# Substitutions in a minibinder against Cmr5

The target is the type III-B CRISPR module-associated protein Cmr5 from Bacteroidota.

Target sequence: MKSIAQARAKFAWECASKYNSLETDSEEDKKRKKKAKDEYSAIVDKVPTYIKTNGLLNTLAFLYSKKGSGKNGEVLKNIREWLTHSEYGLLSLNPNTDEQLMTHLTTSATAKDLIQCTTEVLALFNWLRRFAKSE

Starting binder sequence: SFEEDDKAYKKLYKELKEKGLDALAEFLENLRRRVLRYAEIDPETGEFFFRQWRGAIRFLKKALS

Here is the predicted structure of the unmutated complex.
Amino acid sequence: MKSIAQARAKFAWECASKYNSLETDSEEDKKRKKKAKDEYSAIVDKVPTYIKTNGLLNTLAFLYSKKGSGKNGEVLKNIREWLTHSEYGLLSLNPNTDEQLMTHLTTSATAKDLIQCTTEVLALFNWLRRFAKSE
Amino acid sequence: SFEEDDKAYKKLYKELKEKGLDALAEFLENLRRRVLRYAEIDPETGEFFFRQWRGAIRFLKKALS
């Protein structure tokens, strides 16, 4: 039996470790993955402060507005997938898309629901920031 | 004030629709509706959504520029 705390750490590791180099990677691939990990880390590192300053909703809108740039779209997807996690998710979305996430949170979620989602995303990013910086 | 923010909102809403960013335009309209819904019946909740809506107008305007 897993706890939500263990699942959260596992999910964060899986998200960040996709950018980790393998020893068998070519030098070109290692360099490419490092650049990708640096891009991912830069966004992930800013998200907790942005949430605390501007709120979860505005952070999601910002990431959405920048989906074509850097790793903003991937970070938004990580947040959505954790919030809709099959065992521990706070939300159920149909369809499970970034657009439906934003629609649900702005039409159906109460202020209490938004506070719960915010707390959980911040907890995720405590792990995600750490894993995005190191291999 | 709500009225001043609403003028900025209407301009931003049109700009988002023109750029094909319908999901963000609806995001702002949904927040606006929540502000209006709660303004009389639950002022604390209304204020919470007002702060979110005002913040979104300001920062999406910067993100588009």
């Amino acid at each position: 039996m897993k706890s939500i705390a263990q699942a959260r750490a596992k999910f964060a590791w899986e998200c960040a470790s996709k950018y980790n180099s393998l020893e068998t990677d070519s030098e070109e691939d290692k360099k490419r993955k490092k650049k990708a990990k640096d891009e991912y880390s830069a966004i992930v590192d800013k998200v907790p402060t942005y949430i605390k300053t501007n709120g979860l909703l505005n952070t999601l809108a910002f990431l959405y507005s920048k989906k074509g740039s850097g790793k903003n779209g991937e970070v938004l997807k990580n947040i959505r997938e954790w919030l809709t996690h099959s065992e521990y998710g706070l939300l159920s979305l149909n369809p499970n898309t970034d657009e439906q996430l934003m629609t649900h949170l702005t039409t159906s979620a109460t202020a209490k629901d938004l506070i719960q989602c915010t707390t959980e995303v911040l907890a995720l990013f405590n792990w995600l920031r750490r894993f995005a910086k190191s291999e | 004030s709500f009225e001043e923010d609403d003028k900025a909102y209407k301009k931003l809403y049109k700009e988002l629709k023109e750029k094909g960013l319908d999901a963000l335009a609806e995001f702002l309209e949904n927040l606006r509706r929540r502000v209006l819904r709660y303004a009389e019946i639950d002022p604390e909740t209304g204020e919470f959504f007002f702060r979110q809506w005002r913040g979104a107008i300001r920062f999406l305007k910067k993100a588009l520029s």

All structures and outcomes here are computational predictions, and none has been checked by experiment.

## Round 1: Phe59Thr and Leu60Ser

The starting binder, which is the first template, receives Phe59Thr and Leu60Ser, and predicted affinity decreases sharply. In the template's helix 3, Phe59 rests against target Tyr50, Asn58, Ala61 and Phe62, while Leu60 meets target Ala61. The variant cannot be placed reliably on the target. Smaller, polar side chains probably remove too much hydrophobic surface, though their separate effects are unknown.

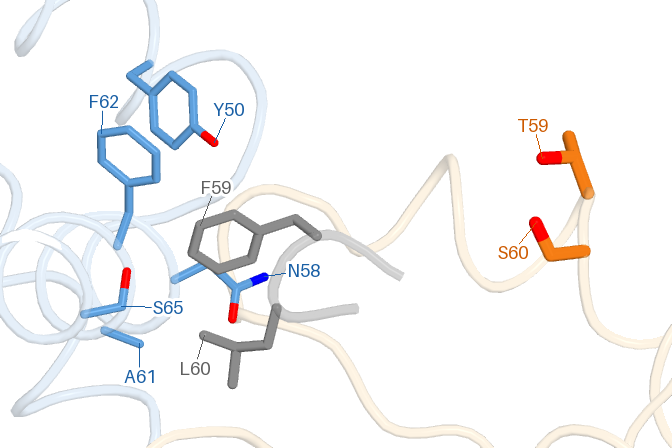
Phe59Thr and Leu60Ser overlaid on the template's pose near target Tyr50, Asn58, Ala61 and Phe62, with old side chains gray, new ones orange and target residues blue. In every panel, a dashed line is a polar contact in that particular model; only those that persist from model to model count as bonds in the text.

## Round 2: Leu24Asn and Arg34Val

With Leu24Asn and Arg34Val in helix 2, predicted affinity decreases steeply. Binder Leu24 normally lies against target Ala61, Tyr64 and Ser65, and binder Arg34 hydrogen-bonds to the backbone of target Ala109. No dependable pose emerges for the variant. Asparagine is a poor match for leucine's nonpolar surface and valine has no side-chain donor, so either change could be responsible.

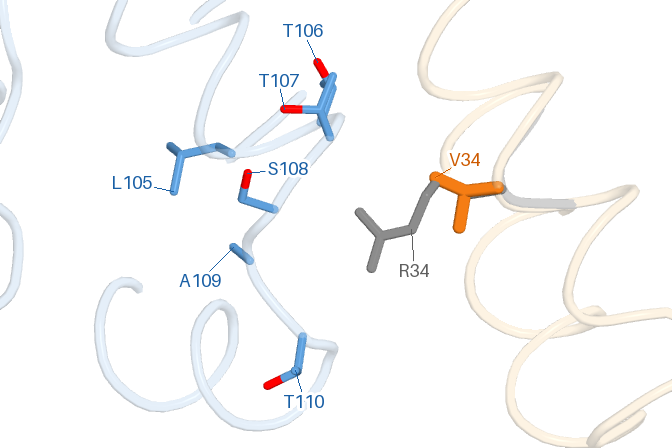
Arg34Val overlaid on the template's pose beside target Leu105 through Thr110.

## Round 3: Glu44Ala and Gly55Thr

Glu44Ala and Gly55Thr, both in helix 3, increase predicted affinity. Binder position 44 makes no lasting target contact with either side chain. Binder Gly55 only grazes target Asn58, whereas threonine settles against both Asn54 and Asn58. This added contact is the likelier source of the gain, although the pairing leaves that unproven. Both substitutions enter the template.

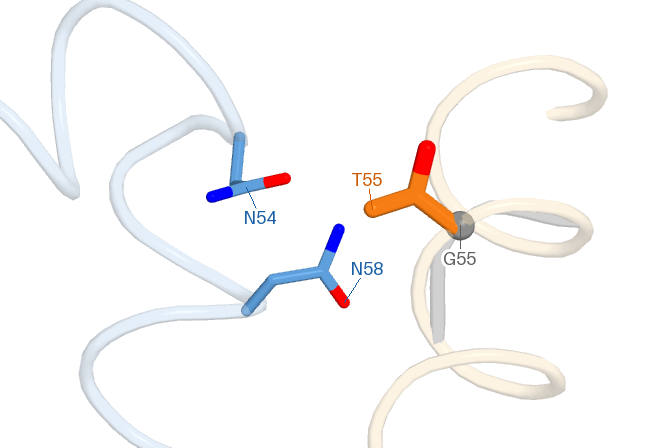
Gly55Thr with target Asn54 and Asn58.

## Round 4: Leu31Ile and Pro43Ala

Combining Leu31Ile in helix 2 with Pro43Ala in helix 3 decreases predicted affinity. Binder residue 31 touches target Thr106 before and after, and binder residue 43 has no consistent target contact in either form. The contacts do not explain the loss, and neither substitution is kept.

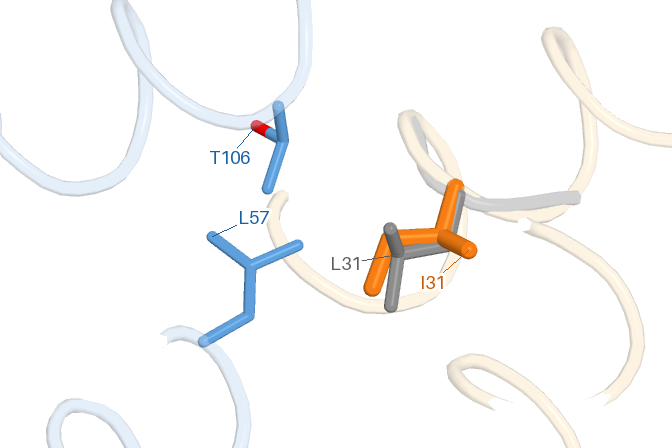
Leu31Ile with target Leu57 and Thr106.

## Round 5: Ala56Gly

Ala56Gly removes a methyl group from helix 3, and predicted affinity increases. Both residues make only glancing contact with target Asn58, but other contacts rearrange. Binder Leu60 regains contact with target Ala61, while binder Thr55 leaves target Asn58 and binder Arg34 loses a hydrogen bond to the backbone of target Thr106. Glycine usually costs helix stability, yet here the extra room may let the helix seat more comfortably. Gly56 joins the template.

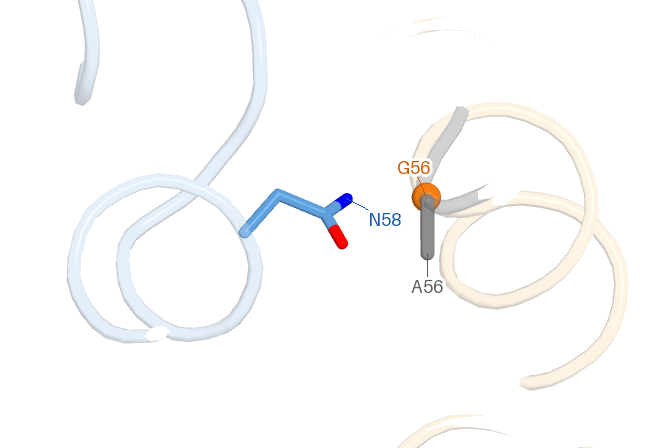
Ala56Gly beside target Asn58.

## Round 6: Ala23Val

Ala23Val in helix 2 leaves predicted affinity about the same. Alanine contacts target Tyr64, and valine extends this to target Glu99 and Met102. Binder Arg34 also recovers its hydrogen bond to the backbone of target Thr106. The extra contacts bring no clear benefit, so the template keeps alanine.

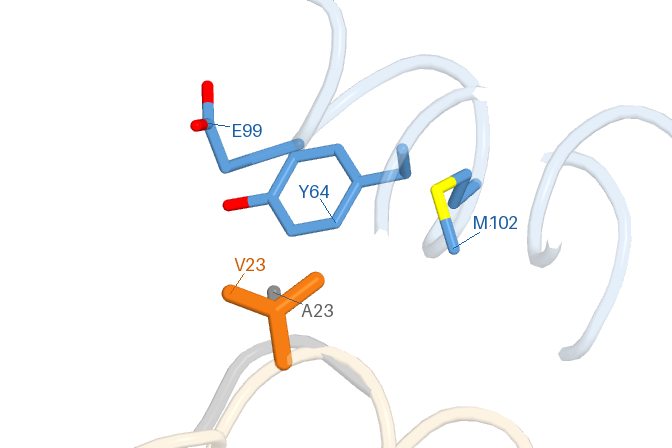
Ala23Val with target Tyr64, Glu99 and Met102.

## Round 7: Leu60Trp

Leu60Trp in helix 3 brings a large decrease in predicted affinity. Leucine touches target Ala61, and tryptophan also reaches target Phe62 and Ser65. Elsewhere, binder Phe27, Leu31 and Phe48 pick up target Tyr64, Leu57 and Ile115, respectively. However, binder Leu24 loses target Tyr64, and binder Phe27 loses target Leu57 and Ala61. The bulky indole appears to disturb the fit of helix 2 by more than the new contacts repay.

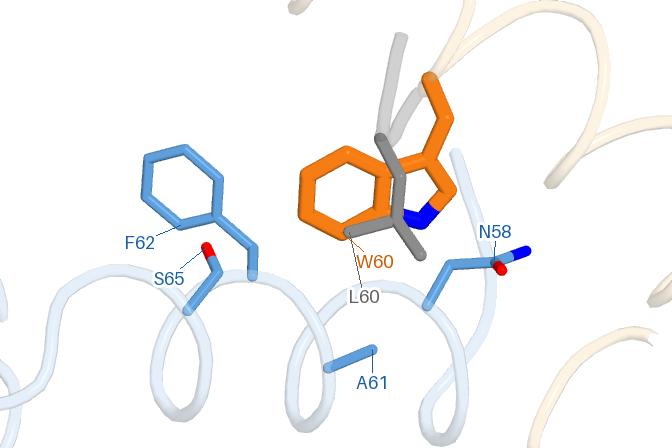
Leu60Trp with target Asn58, Ala61, Phe62 and Ser65.

## Round 8: Asn30Gln

Asn30Gln lengthens a helix 2 side chain by a methylene, and predicted affinity decreases greatly. Glutamine still lies against target Thr106 and Thr107 but lacks asparagine's hydrogen bond to Thr106. Binder Phe27 also parts from target Met102. Since both side chains end in an amide, the placement of that group probably matters.

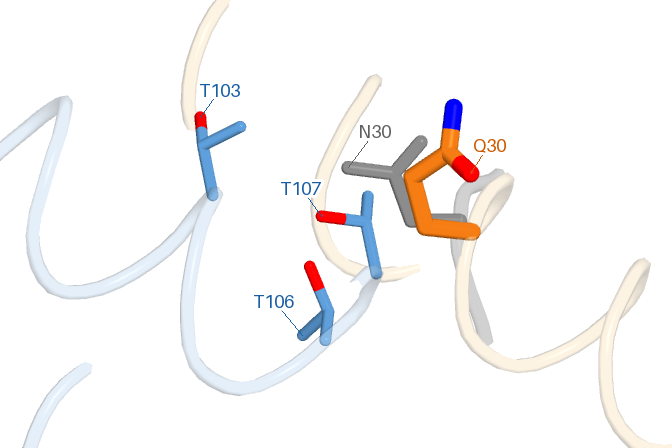
Asn30Gln with target Thr103, Thr106 and Thr107.

## Round 9: Phe27Tyr and Phe49Gln

After Phe27Tyr in helix 2 and Phe49Gln in helix 3, predicted affinity decreases sharply. Binder Phe27 sits among target Leu57, Ala61, Met102 and Thr106. Tyrosine gives up Met102 while forming hydrogen bonds to the target backbone at Leu57 and Asn58 and to the Asn58 side chain. Binder Gln49 loses phenylalanine's contact with target Leu114, and neighboring binder Phe48 comes away from target Ala111 and Leu114. The new hydrogen bonds apparently cannot offset the lost hydrophobic packing, though the cost cannot be assigned to either substitution alone.

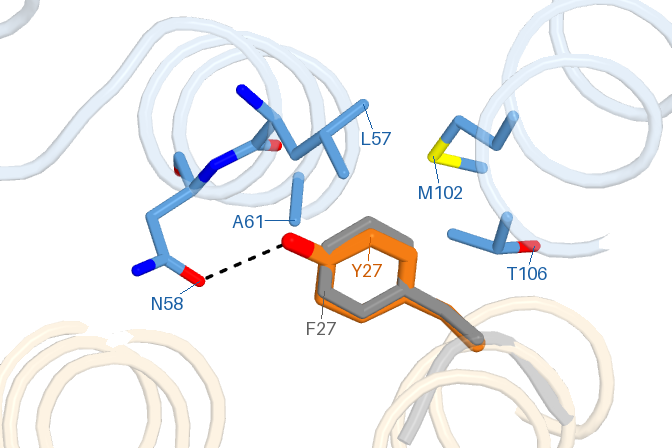
Phe27Tyr with target Leu57, Asn58, Ala61, Met102 and Thr106.

## Round 10: Leu24Glu and Gly56Tyr

Leu24Glu in helix 2 and Gly56Tyr in helix 3 together decrease predicted affinity by a wide margin. The template's Leu24 contacts target Ala61, Tyr64 and Ser65, and its Gly56 just brushes target Asn58. The variant's placement is too uncertain to read contacts from. A charge on a largely nonpolar patch and a large ring in a tight space are both plausible causes.

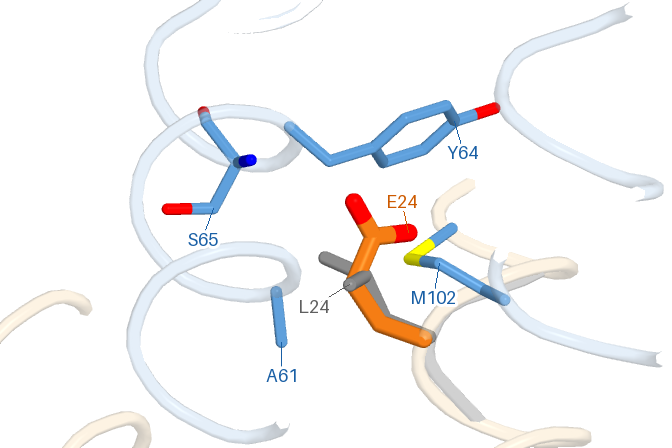
Leu24Glu overlaid on the template's pose near target Ala61, Tyr64, Ser65 and Met102.

## Round 11: Phe27Asp

Phe27Asp on its own produces a steep decrease in predicted affinity. Of the ring's partners on the target, Leu57, Ala61, Met102 and Thr106, aspartate retains only Thr106. A short, charged side chain likely leaves this hydrophobic patch uncovered and is itself costly to shield from water.

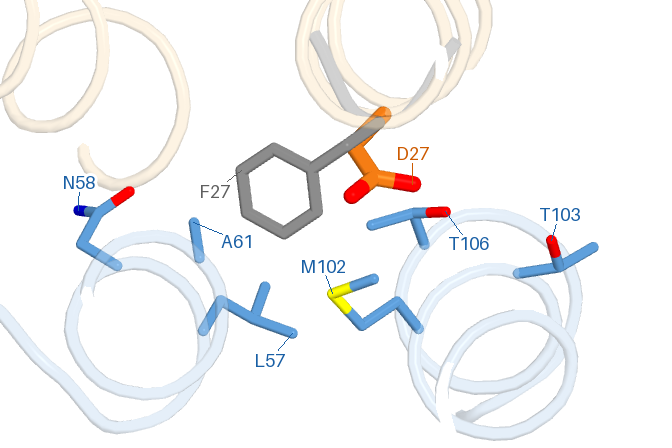
Phe27Asp with target Leu57, Ala61, Met102 and Thr106.

## Round 12: Phe27Ala and Arg34Gln

When helix 2 takes Phe27Ala and Arg34Gln, predicted affinity decreases greatly. Binder Ala27 reaches only target Leu57. Binder Arg34 touches target Thr107 and bonds to the Ala109 backbone, whereas glutamine merely skims target Ala109, Ala111 and Leu114.

The binder also shifts position. Its Ala23, Glu26 and Asn30 now meet target Ala61, Thr106 and Leu57, respectively, but its Leu24 leaves target Tyr64, and its Asn30 loses both the bond to target Thr106 and contact with Thr107. This suggests that Phe27, Arg34 or both help hold helix 2 in register.

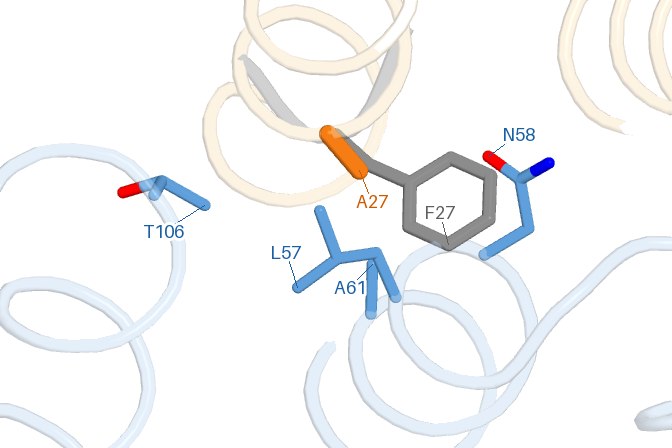
Phe27Ala near target Leu57, Asn58, Ala61 and Thr106, with the old binder overlaid on the new pose.

## Round 13: Phe27Ile and Asn30Gln

Pairing Phe27Ile with Asn30Gln decreases predicted affinity sharply. The variant has no trustworthy pose, so the fate of binder Phe27's hydrophobic contacts and binder Asn30's bond to target Thr106 is unclear. Asn30Gln is already very costly alone in round 8, so this result says little about whether isoleucine can replace the ring.

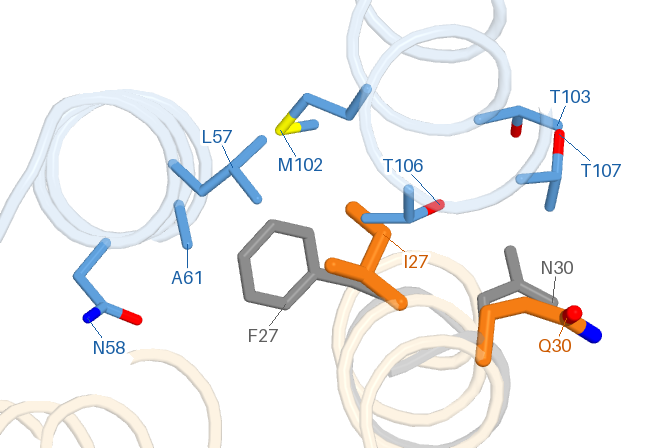
Phe27Ile and Asn30Gln with target Leu57, Ala61, Met102, Thr106 and Thr107.

## Round 14: Phe59Val

With Phe59Val in helix 3, predicted affinity increases. The template's phenylalanine contacts target Tyr50, Asn54, Asn58 and Phe62, while valine keeps only Asn54 and Phe62. The contacts alone do not account for the gain, but a compact nonpolar group may let the helix fit more easily. The ring is dispensable in this template, which hints that the loss in round 1 owes more to polarity or to Leu60Ser. Val59 is carried forward.

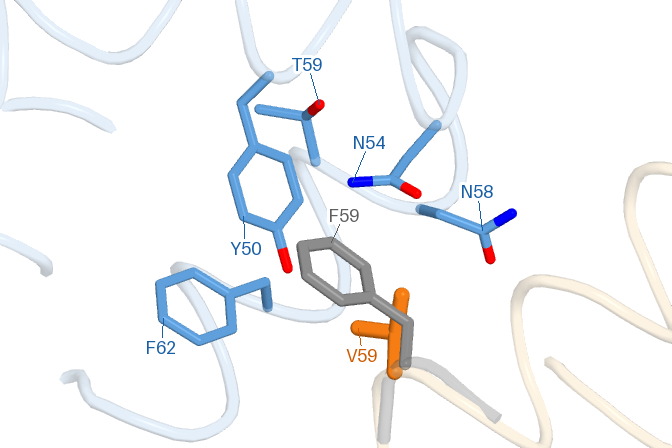
Phe59Val with target Tyr50, Asn54, Asn58 and Phe62.

## Round 15: Ala23Val

Ala23Val returns on the Val59 template, and predicted affinity is essentially unchanged. Valine keeps target Tyr64 and adds Glu99, while binder Leu24 loses target Met102. These changes may cancel, and Ala23 stays.

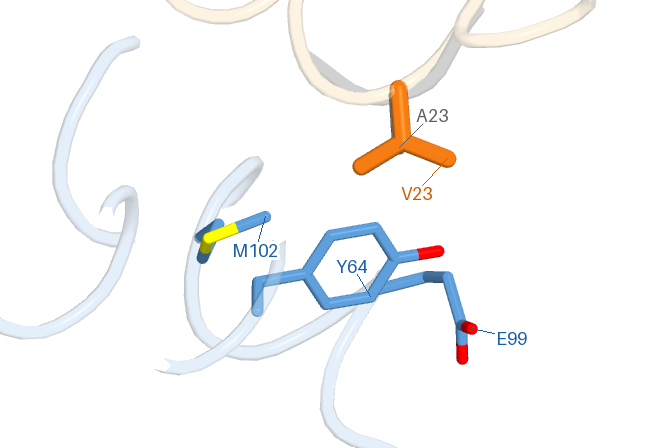
Ala23Val beside target Tyr64, Glu99 and Met102.

## Round 16: Asn30Asp and Arg58Lys

Asn30Asp in helix 2 and Arg58Lys in helix 3 lead to a decrease in predicted affinity. Aspartate preserves the hydrogen bond to target Thr106 and contact with Thr107, but no longer nestles against Thr106. Lysine drops arginine's hydrogen bond to target Asn54 and finds no stable partner on the target. Binder Arg34 gains a bond to the backbone of target Thr106, while binder Leu24 loses target Met102. The new negative charge or the missing Asn54 bond could each explain the result.

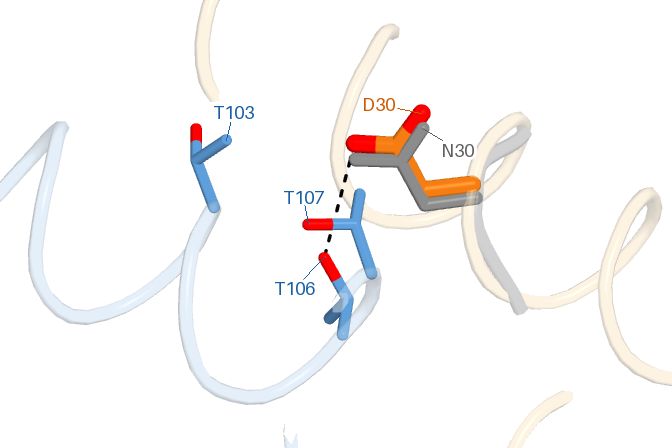
Asn30Asp with target Thr103, Thr106 and Thr107.

## Round 17: Gly56Ser and Ala63His

Helix 3 receives Gly56Ser and Ala63His, and predicted affinity decreases steeply. Serine forms backbone and side-chain hydrogen bonds with target Asn58. Binder Ala63 lies against target Phe62 and bonds through its backbone to target Lys66, whereas histidine bonds to target Ser65 and leans on Lys66. Binder Gln52 gains contact with target Leu57 but loses its backbone bond to Asn58, and binder Arg58 loses its bond to target Asn54. One or both larger side chains may push the helix out of its favored position.

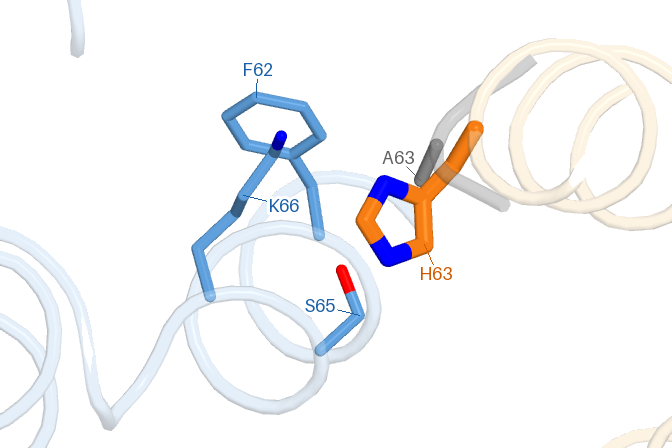
Ala63His with target Phe62, Ser65 and Lys66.

## Round 18: Gln52Asn

Gln52Asn shortens a helix 3 side chain, and predicted affinity holds roughly level. The hydrogen bond to target Asn58 persists, and asparagine adds contact with target Leu57. That bond comes from the binder's backbone, which probably explains the tolerance. The template retains Gln52.

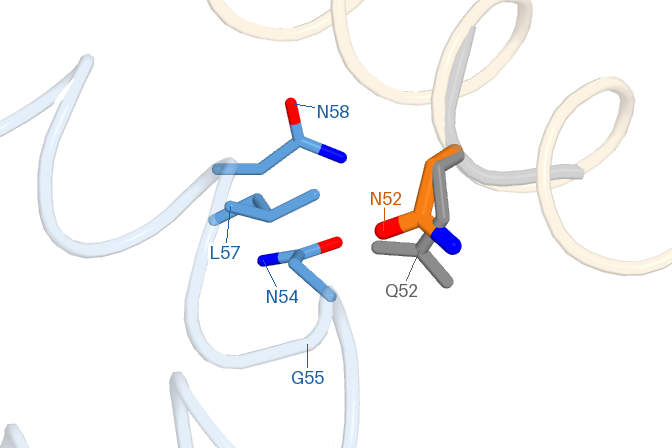
Gln52Asn with target Asn54, Gly55, Leu57 and Asn58.

## Round 19: Asn30Val

Asn30Val in helix 2 causes a large decrease in predicted affinity. Valine remains against target Thr106 and Thr107, but its side chain cannot hydrogen-bond, and binder Phe27 loses target Met102. Glutamine shows the same losses in round 8, which supports the inference that a well-placed bond to target Thr106 helps position helix 2.

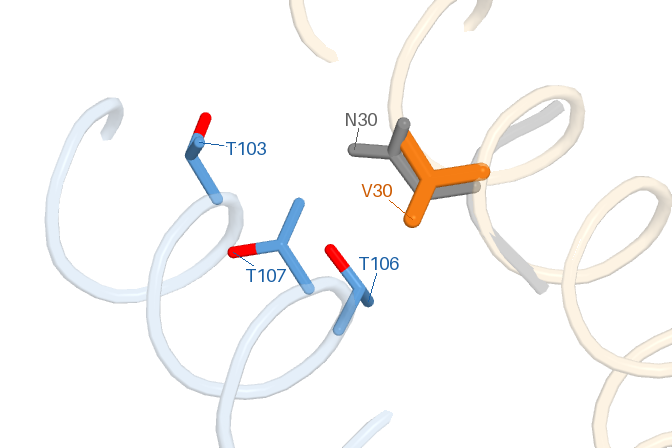
Asn30Val with target Thr103, Thr106 and Thr107.

## The final design

The best design is the template from round 14, carrying Glu44Ala, Gly55Thr, Ala56Gly and Phe59Val. Its predicted affinity is far higher than the starting binder's, and its interface is modelled with confidence.

Final binder sequence: SFEEDDKAYKKLYKELKEKGLDALAEFLENLRRRVLRYAEIDPATGEFFFRQWRTGIRVLKKALS

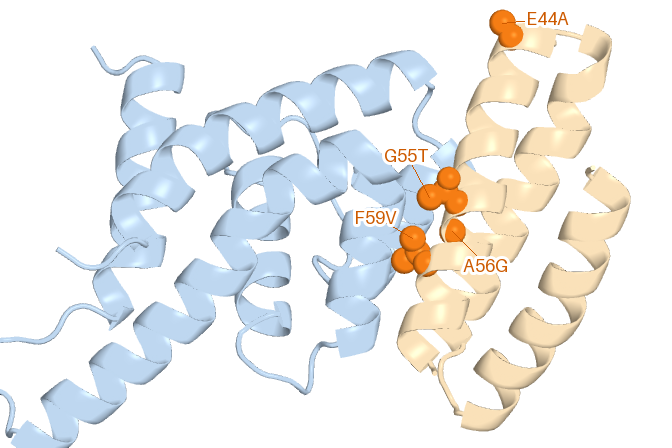
The final complex, with the target pale blue, the binder pale orange and side chains that differ from the start as orange spheres.

## What Cmr5 wants from a binder

On binder helix 2, the predictions favor phenylalanine at 27, covering target Leu57, Ala61, Met102 and Thr106, and asparagine at 30, hydrogen-bonded to target Thr106. Nonpolar Leu24 beside target Tyr64 and the long donor Arg34 at the target Ala109 backbone also appear worth keeping, although they are changed only in paired substitutions.

On binder helix 3, the predictions favor compact residues facing target Asn54 through Phe62: glycine at 56, valine at 59, leucine over tryptophan at 60, and probably threonine at 55 and alanine at 63. The favored design also keeps binder Phe48 and Phe49 against target Leu114, with hydrogen bonds from binder Arg58 to target Asn54 and from the binder's Gln52 backbone to target Asn58. Binder positions 23 and 52 tolerate the conservative changes tried.

The predictions most clearly disfavor aspartate at binder position 27, side chains at 30 that lose the hydrogen bond, and tryptophan's bulk at 60. Paired results also caution against polar replacements at the other hydrophobic contacts. Additional contacts do not reliably raise predicted affinity, and variants that add them while unseating Phe27 fare poorly.